Scientist: Let's start with the surface the binder covers. What does it look like?

Colleague: It has two parts: a short loop with an aromatic residue and exposed backbone, and neighbouring helices that offer a greasy patch beside a run of acidic side chains. The target is an antitoxin Xre/MbcA/ParS-like toxin-binding domain-containing protein from Gammaproteobacteria. Every verdict here condenses how a structure prediction model sees the interface; nothing has been measured at the bench.

Scientist: These are the two chains, then, the second being a 90-residue minibinder.
Target: MATLKIGSPPAHGYELPSSWAEAFCTTVDHIARFVDLPSQSLKRKDRIMNVKVQTRLIEVHALLRRVRPWFNSDQAAWAWYIGEPLVAFGRLTPAEIIKIHHEKGIEALNDWITERELGGFQ
Starting binder: GESIADKLFDLLVRGQRARRARREGRDMREVERRIRREFAEALEEAKAYAREIGRETAEAKYMMRLIEQFIAENPYAREFREELERFLAQ

Predicted complex (target, then binder):
Amino acid sequence: MATLKIGSPPAHGYELPSSWAEAFCTTVDHIARFVDLPSQSLKRKDRIMNVKVQTRLIEVHALLRRVRPWFNSDQAAWAWYIGEPLVAFGRLTPAEIIKIHHEKGIEALNDWITERELGGFQ
Amino acid sequence: GESIADKLFDLLVRGQRARRARREGRDMREVERRIRREFAEALEEAKAYAREIGRETAEAKYMMRLIEQFIAENPYAREFREELERFLAQ
């Protein structure tokens, strides 16, 4: 069993999109869409191991790890990532922020999470 | 290049960081003046670009939401609210 568990090291030593799809009860195409990668880049092992692909998956996993304690399940954290409009960012979802703003979006989301973790009360 | 939406997003984040620093007791007046000046420039660019691409396009609407949020969250940008309302009413 190689199903993704948010916060645990990947079983294979790298991020595997099929493990993500299984964990979130969805498809590899869906995963590709919401991490802003071409679907074909997630279909072959040589493409999956590309540094840009792994970096993006690691970045999203790290973000999910940070918010995971806010939710009762891995699936709820994923649902937040793909679907929760964040008022602080023009009502974009976390996935949309990354798609539009790339590295700046990831940095901004991490800063926003830090503030909520420290403040806890907003 | 950096898009106008990226500039507005960066300003929004810098405003958030400045508010956090102020809550921690830091004097942020000079930083806030710089942010306000840069926001004024980005607002003019955003209005011009929204007219060019169409004010009802998704990109134009997103830029306006970022502007609205920035003004709502940052008292030193309050002066721009009337300007934004006039633009949106067109």
């Amino acid at each position: 069993m190689a199903t993704l568990k948010i916060g645990s090291p990947p079983a294979h030593g790298y991020e595997l999109p099929s493990s993500w799809a299984e964990a979130f009860c969805t498809t590899v195409d869906h995963i590709a869409r919401f991490v802003d990668l071409p679907s074909q880049s997630l279909k072959r092992k040589d493409r999956i191991m590309n540094v840009k692909v792994q970096t993006r998956l690691i970045e999203v996993h790290a973000l999910l790890r940070r918010v995971r304690p806010w939710f009762n399940s891995d699936q709820a954290a994923w649902a937040w990532y793909i679907g929760e409009p964040l008022v602080a960012f023009g009502r974009l979802t976390p996935a949309e922020i990354i798609k539009i703003h790339h590295e700046k979006g990831i940095e901004a989301l991490n800063d926003w999470i830090t503030e909520r973790e420290l403040g806890g009360f907003q | 290049g950096e898009s106008i939406a990226d500039k507005l997003f960066d300003l929004l984040v810098r405003g958030q960081r400045a508010r956090r620093a102020r809550r921690e007791g830091r004097d942020m007046r000079e930083v806030e003046r710089r942010i306000r000046r840069e926001f004024a420039e980005a607002l003019e660019e955003a209005k011009a670009y929204a007219r060019e691409i169409g004010r009802e396009t998704a990109e134009a609407k997103y830029m306006m939401r970022l502007i609205e949020q920035f003004i709502a969250e940052n008292p030193y940008a309050r002066e721009f609210r009337e300007e934004l309302e006039r633009f949106l009413a067109q």
Which residues meet?

Colleague: The target's loop runs from Val87 to Leu92, and its helices contribute Ile97, Ile100, His101, Lys104, Gly105, Glu107, Ala108, Asp111 and Glu115. The binder uses helices 1 and 3. On helix 1, Phe9 sits against Phe89, Ile97, His101, Gly105 and Ala108, while Asp6 hydrogen-bonds to His101. Gln16 hydrogen-bonds to the backbone of Ala88. Arg17 forms salt bridges with Glu107 and Asp111, and Arg20 and Arg23 do so with Glu115. On helix 3, Tyr62 rests on Leu92 and hydrogen-bonds to His101, and Arg65 hydrogen-bonds to the backbone of Gly90.

Scientist: The first round is Met63Ala, on helix 3. How would you characterise its effect on binding?

Colleague: Predicted binding is essentially unaltered, so the parent stays as it is. Met63 has no steady contact with the target, and neither does Ala63. Trimming a side chain that isn't engaged plausibly costs little.

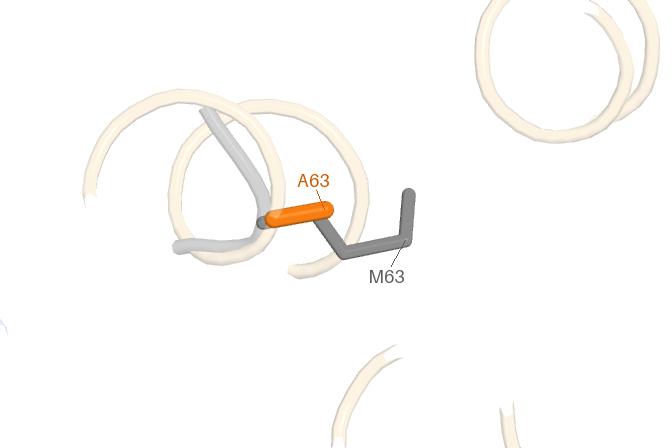
Met63Ala in close-up, old side chain gray and new one orange, with no target residue close enough to be drawn. Only one of the repeated predictions is pictured each time, with dashes for its possible hydrogen bonds; the text counts only contacts that most of the models share.

Scientist: Next is Leu66Trp, also on helix 3. Should it be avoided?

Colleague: Yes, predicted binding drops sharply, and the parent is kept. Leu66 only grazes the target's Phe89 and Gly90. With Trp66 the model no longer settles on a trustworthy interface, so there are no new contacts to read. My inference is that the much larger ring system is too bulky for this spot.

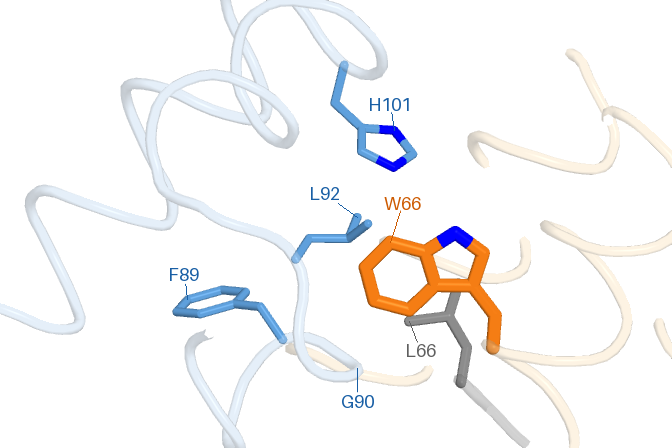
Leu66Trp in close-up, with the target's Phe89, Gly90, Leu92 and His101.

Scientist: For Asp10Asn on helix 1, which way does binding move?

Colleague: Downward, and by a large margin in the prediction; the parent is unchanged. Asp10 lies at the edge of the target's Lys104, with only a light contact. Asn10 is similar in size but uncharged, and its placement is unreliable. Losing a negative charge near a lysine may be part of the reason, though so slight a contact hardly accounts for the size of the drop.

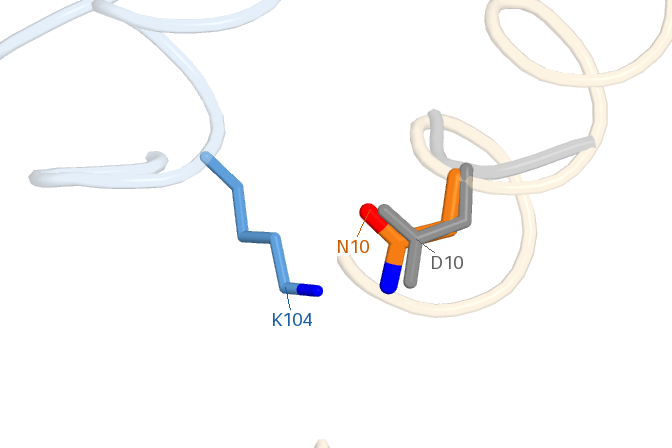
Asp10Asn in close-up, with the target's Lys104.

Scientist: Now Gln16Glu, on helix 1. Is binding lower or higher?

Colleague: Lower, according to the model, so Gln16 stays in the parent. Gln16 hydrogen-bonds to the backbone of the target's Ala88, whereas Glu16 has no dependable placement. The mutation adds a negative charge on a helix that faces acidic target residues, Glu115 among them, and repulsion is a likely contributor.

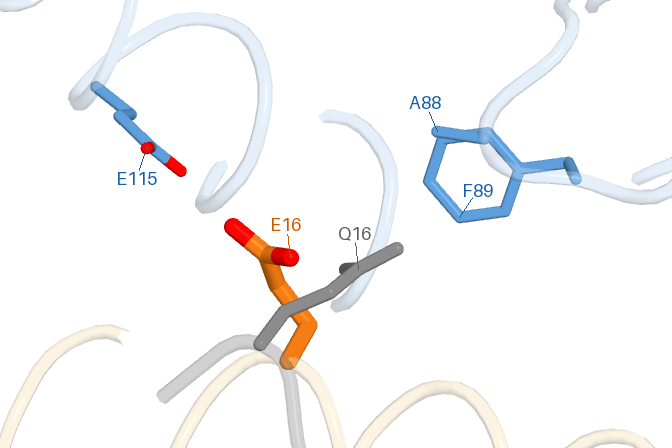
Gln16Glu in close-up, with the target's Ala88, Phe89 and Glu115.

Scientist: Say we put Leu12Met into helix 1. Gain, loss, or no real change?

Colleague: No real change is predicted, and the parent keeps Leu12. Leu12 lightly meets the target's Ala88 and Phe89; Met12 sits more firmly against Phe89. Meanwhile, the binder's Arg17 loses its salt bridge with Glu107. The gain and the loss may roughly cancel.

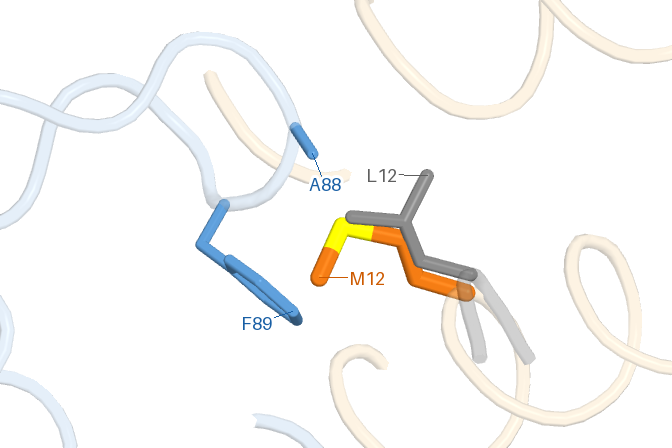
Leu12Met in close-up, with the target's Ala88 and Phe89.

Scientist: How would you characterise Phe9Arg, on helix 1?

Colleague: Predicted binding suffers badly, and the parent stands. Phe9 lies against Phe89, Ile97, His101, Gly105 and Ala108 of the target. Arg9 gives no reliable interface. The likely reason is that a charged side chain is poorly suited to a mostly nonpolar patch that an aromatic ring had filled.

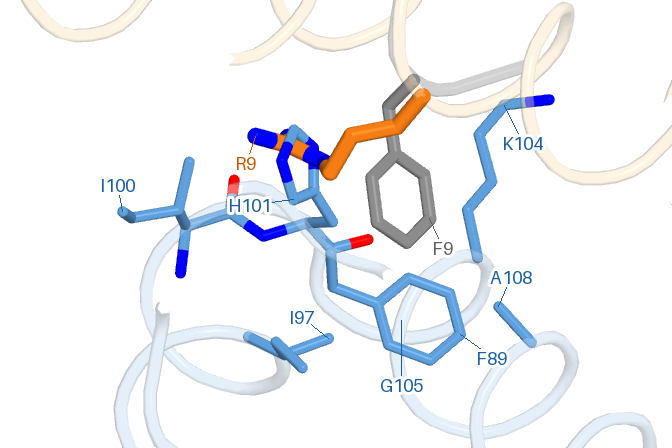
Phe9Arg in close-up, the variant laid onto the earlier design's pose, with the target's Phe89, Ile97, Ile100, His101, Lys104, Gly105 and Ala108.

Scientist: Back to position 16 with Gln16Tyr. Should that be avoided?

Colleague: Yes, the model expects weaker binding, and the parent retains Gln16. The hydrogen bond from Gln16 to the backbone of the target's Ala88 is no longer confidently seen, and Tyr16 has no settled placement. A bulky aromatic ring probably can't stand in for the slimmer, flexible glutamine.

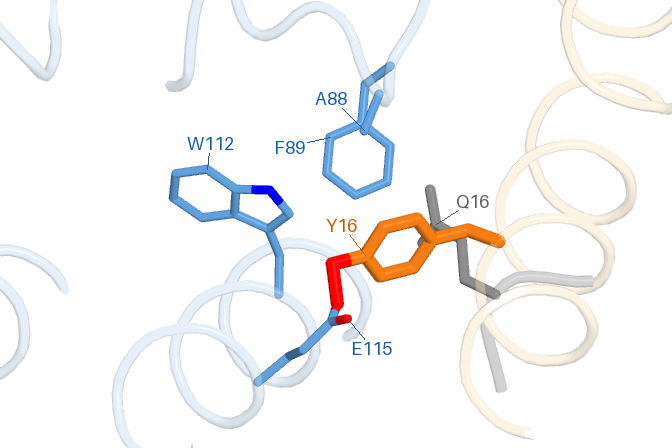
Gln16Tyr in close-up, with the target's Ala88, Phe89, Trp112 and Glu115.

Scientist: Which direction for Glu73Asn, further along helix 3?

Colleague: Downward, with a large predicted loss, so the mutation is dropped. Glu73 has no steady contact with the target, and Asn73 can't be placed with confidence. The contacts don't explain this one.

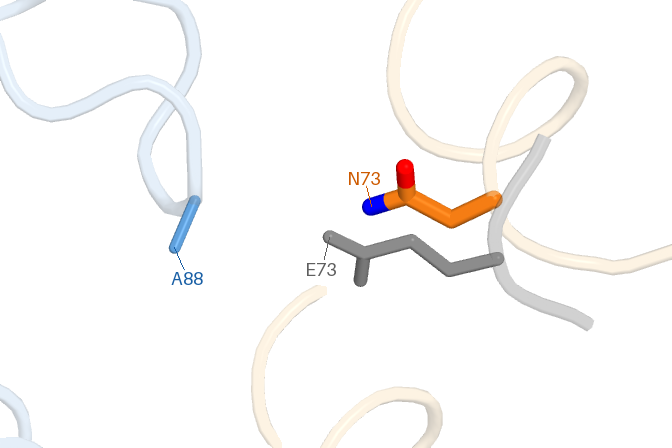
Glu73Asn in close-up, with the target's Ala88.

Scientist: Arg55Leu is in the loop between helices 2 and 3. Is binding lower or higher?

Colleague: Higher, by the model's reckoning, and Leu55 becomes part of the parent. Neither Arg55 nor Leu55 holds a steady contact with the target. The benefit therefore isn't visible in the interface, and the contacts give no reason for it.

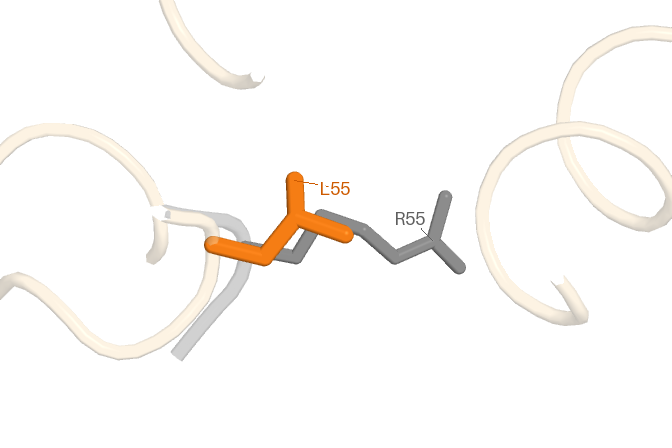
Arg55Leu in close-up, with no target residue close enough to be drawn.

Scientist: On that parent, Ala5Pro near the start of helix 1: gain, loss, or no real change?

Colleague: A gain is predicted, and the parent now carries Pro5 as well as Leu55. Both Ala5 and Pro5 touch the target's His101 only lightly, so contacts don't account for the improvement. Proline is generally easier to accommodate near the beginning of a helix than in its middle, which may be why it is at least tolerated.

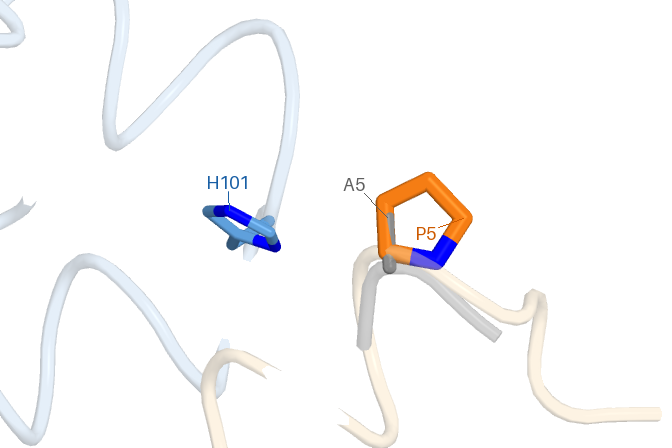
Ala5Pro in close-up, with the target's His101.

Scientist: How would you characterise Tyr62Ile, on helix 3?

Colleague: Predicted binding falls steeply, and Tyr62 stays in the parent. Tyr62 rests on the target's Leu92 and hydrogen-bonds to His101. Ile62 leans on Ile100 instead and cannot make that hydrogen bond. Nearby, the binder's Arg65 and Gln69 lose hydrogen bonds to the target's loop backbone, while Leu12 gains contact with Phe89 and Gln69 with Val87. Isoleucine keeps the greasy character but not the aromatic ring or the hydroxyl, which is the likely weakness.

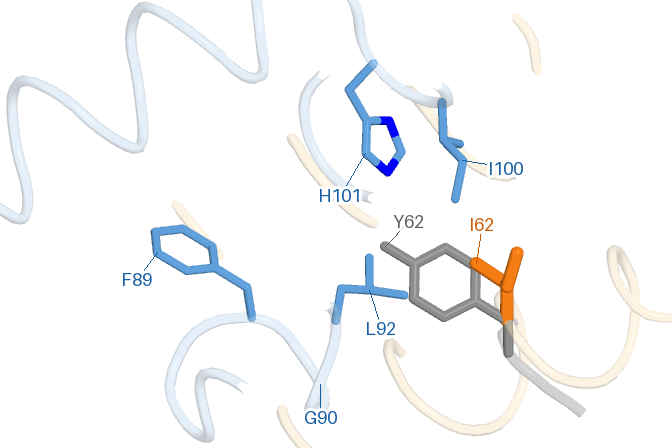
Tyr62Ile in close-up, with the target's Phe89, Gly90, Leu92, Ile100 and His101.

Scientist: Position 16 again, with Gln16Ile. Should it be avoided?

Colleague: Yes, a large drop is predicted, and the parent keeps Gln16. Ile16 settles against the target's Phe89 but gives up the hydrogen bond to the backbone of Ala88, since its side chain has no polar group. Gln69 also trades backbone hydrogen bonds for packing on Val87 and Ala88, and Arg65 lets go of Arg91. Arg20 gains a hydrogen bond to the backbone of Asp111. Extra greasy contact apparently doesn't repay the lost polar ones.

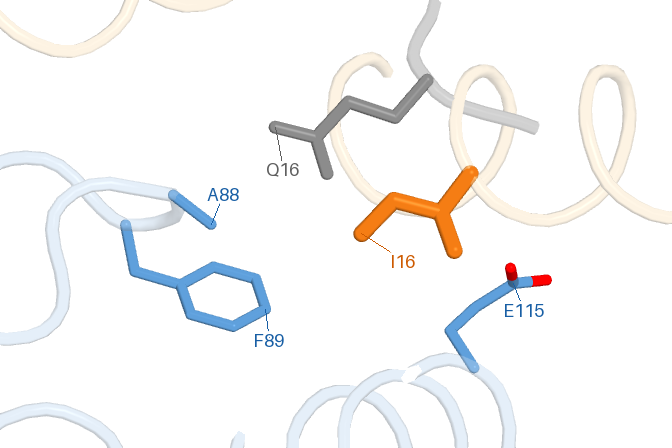
Gln16Ile in close-up, with the target's Ala88, Phe89 and Glu115.

Scientist: For Val13Ala on helix 1, which direction?

Colleague: Downward, by a wide predicted margin, so Val13 remains. Val13 brushes the target's Phe89 and Ala108; the smaller Ala13 reaches only Ala108. Other contacts shift too: Arg20 loses its salt bridge with Glu115, while Arg17 gains contact with Asp111. Lost bulk beside Phe89 is a reasonable suspect, but the wider rearrangement makes it hard to be sure.

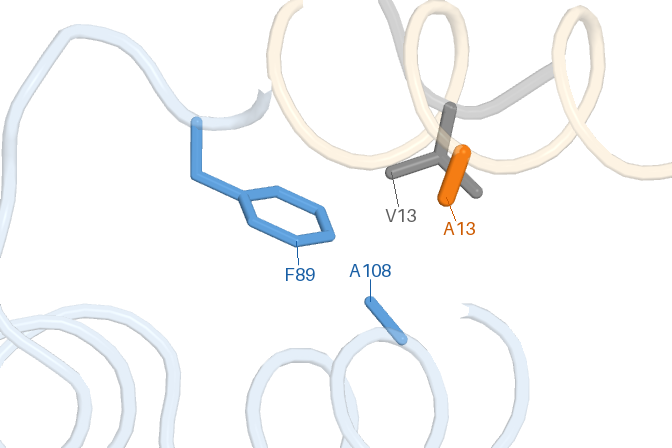
Val13Ala in close-up, with the target's Phe89 and Ala108.

Scientist: And Arg20Pro, mid-helix 1. Lower or higher?

Colleague: Lower, and far lower in the prediction; the parent keeps Arg20. Arg20 both lies against the target's Glu115 and forms a salt bridge with it. Pro20 has no charge to offer, and no reliable interface emerges. Proline also tends to disrupt the middle of a helix, so the damage may go beyond the missing salt bridge.

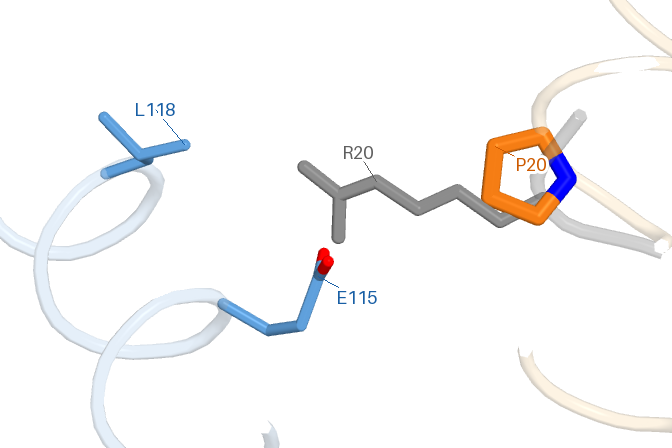
Arg20Pro in close-up, the variant laid onto the earlier design's pose, with the target's Glu115 and Leu118.

Scientist: Suppose Gln69Arg goes into helix 3. Gain, loss, or no real change?

Colleague: A loss, as modelled, so Gln69 stays. In this parent, Gln69 hydrogen-bonds to the backbone of the target's Val87, Ala88 and Gly90. Arg69 only lies against Val87, although Asp10 gains contact with Lys104. Giving up those polar contacts to the loop is the probable cost.

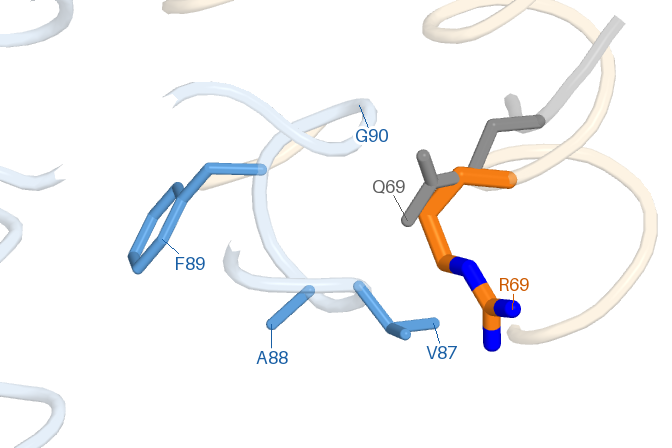
Gln69Arg in close-up, with the target's Val87, Ala88, Phe89 and Gly90.

Scientist: How would you characterise Gln16Arg?

Colleague: Predicted binding improves, and Arg16 joins Pro5 and Leu55 in the parent. Arg16 keeps the hydrogen bond to the backbone of the target's Ala88 and also lies against that residue. Tyr62 and Arg65 gain contact with Gly90, while Gln69 loses its backbone hydrogen bonds, so those aren't indispensable here. Arginine retains the polar contact and adds reach and a positive charge, which plausibly suits the acidic surroundings.

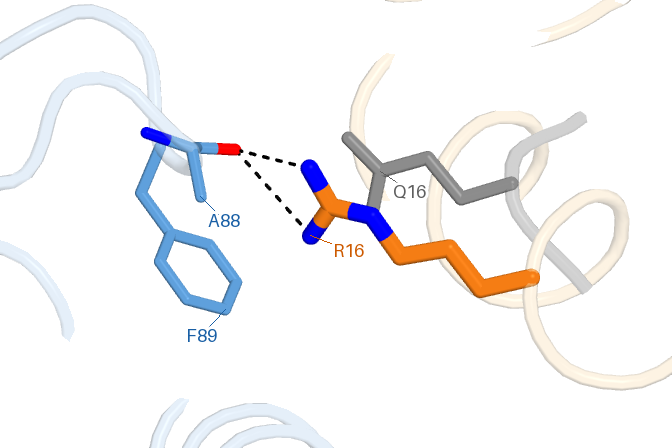
Gln16Arg in close-up, with the target's Ala88 and Phe89.

Scientist: On that parent, should Arg65Glu, on helix 3, be avoided?

Colleague: Yes, predicted binding drops, and Arg65 is retained. Arg65 hydrogen-bonds to the backbone of the target's Gly90 and lies against Gly90 and Arg91. Glu65 still meets Gly90 and gains a salt bridge with Arg91, but the backbone hydrogen bond is gone. The new charge pairing seemingly doesn't make up for it.

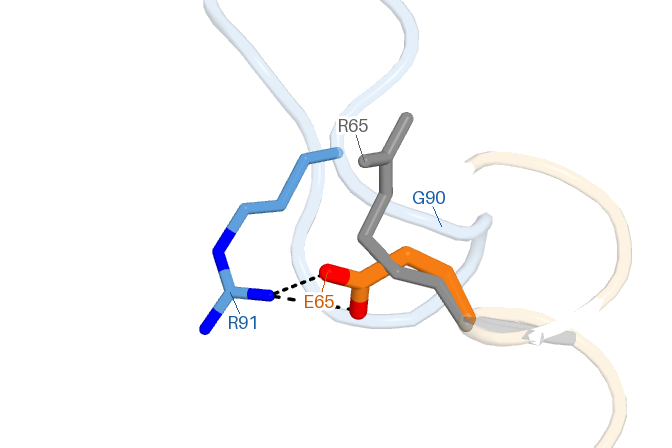
Arg65Glu in close-up, with the target's Gly90 and Arg91.

Scientist: So which design comes out on top?

Colleague: The parent carrying Ala5Pro, Arg55Leu and Gln16Arg, which is predicted to be far better than the start.
Final binder: GESIPDKLFDLLVRGRRARRARREGRDMREVERRIRREFAEALEEAKAYAREIGLETAEAKYMMRLIEQFIAENPYAREFREELERFLAQ

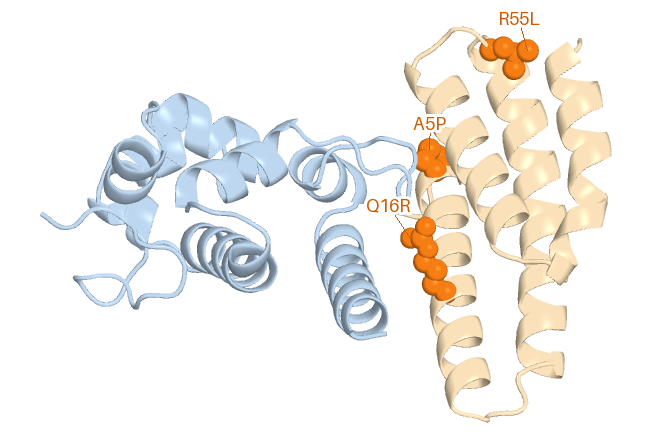
The whole final complex, target pale blue and binder pale orange, with the side chains that differ from the start as orange spheres.

Scientist: What does this target want from a binder, then?

Colleague: The predictions favor an aromatic residue at position 9, set into the patch around Phe89, Ile97 and Ala108; a charged arginine there fares very badly. They favor tyrosine at 62, which pairs ring contact with a hydrogen bond to His101. Position 16 calls for a side chain that can hydrogen-bond to the backbone of Ala88: arginine does best, glutamine is serviceable, and glutamate, tyrosine and isoleucine all do worse.

Scientist: And the charges?

Colleague: Keep arginine at 20, facing Glu115. Arg17 and Arg23 also face acidic residues, but neither is tested directly. Arginine at 65 is favored over glutamate for its hold on the loop backbone. At 69, glutamine beats arginine on the parent tested, though its own hydrogen bonds vanish in the final design, so that lesson is softer.

Scientist: What should a designer avoid?

Colleague: Tryptophan at 66, alanine at 13, and proline in the middle of helix 1, even though it helps at position 5. Leave Asp10 and Glu73 alone too, though their contacts don't fully explain why. Positions 12 and 63 tolerate the one change tried at each. And Leu55 is a reminder that a predicted gain can come from a residue that never steadily touches the target.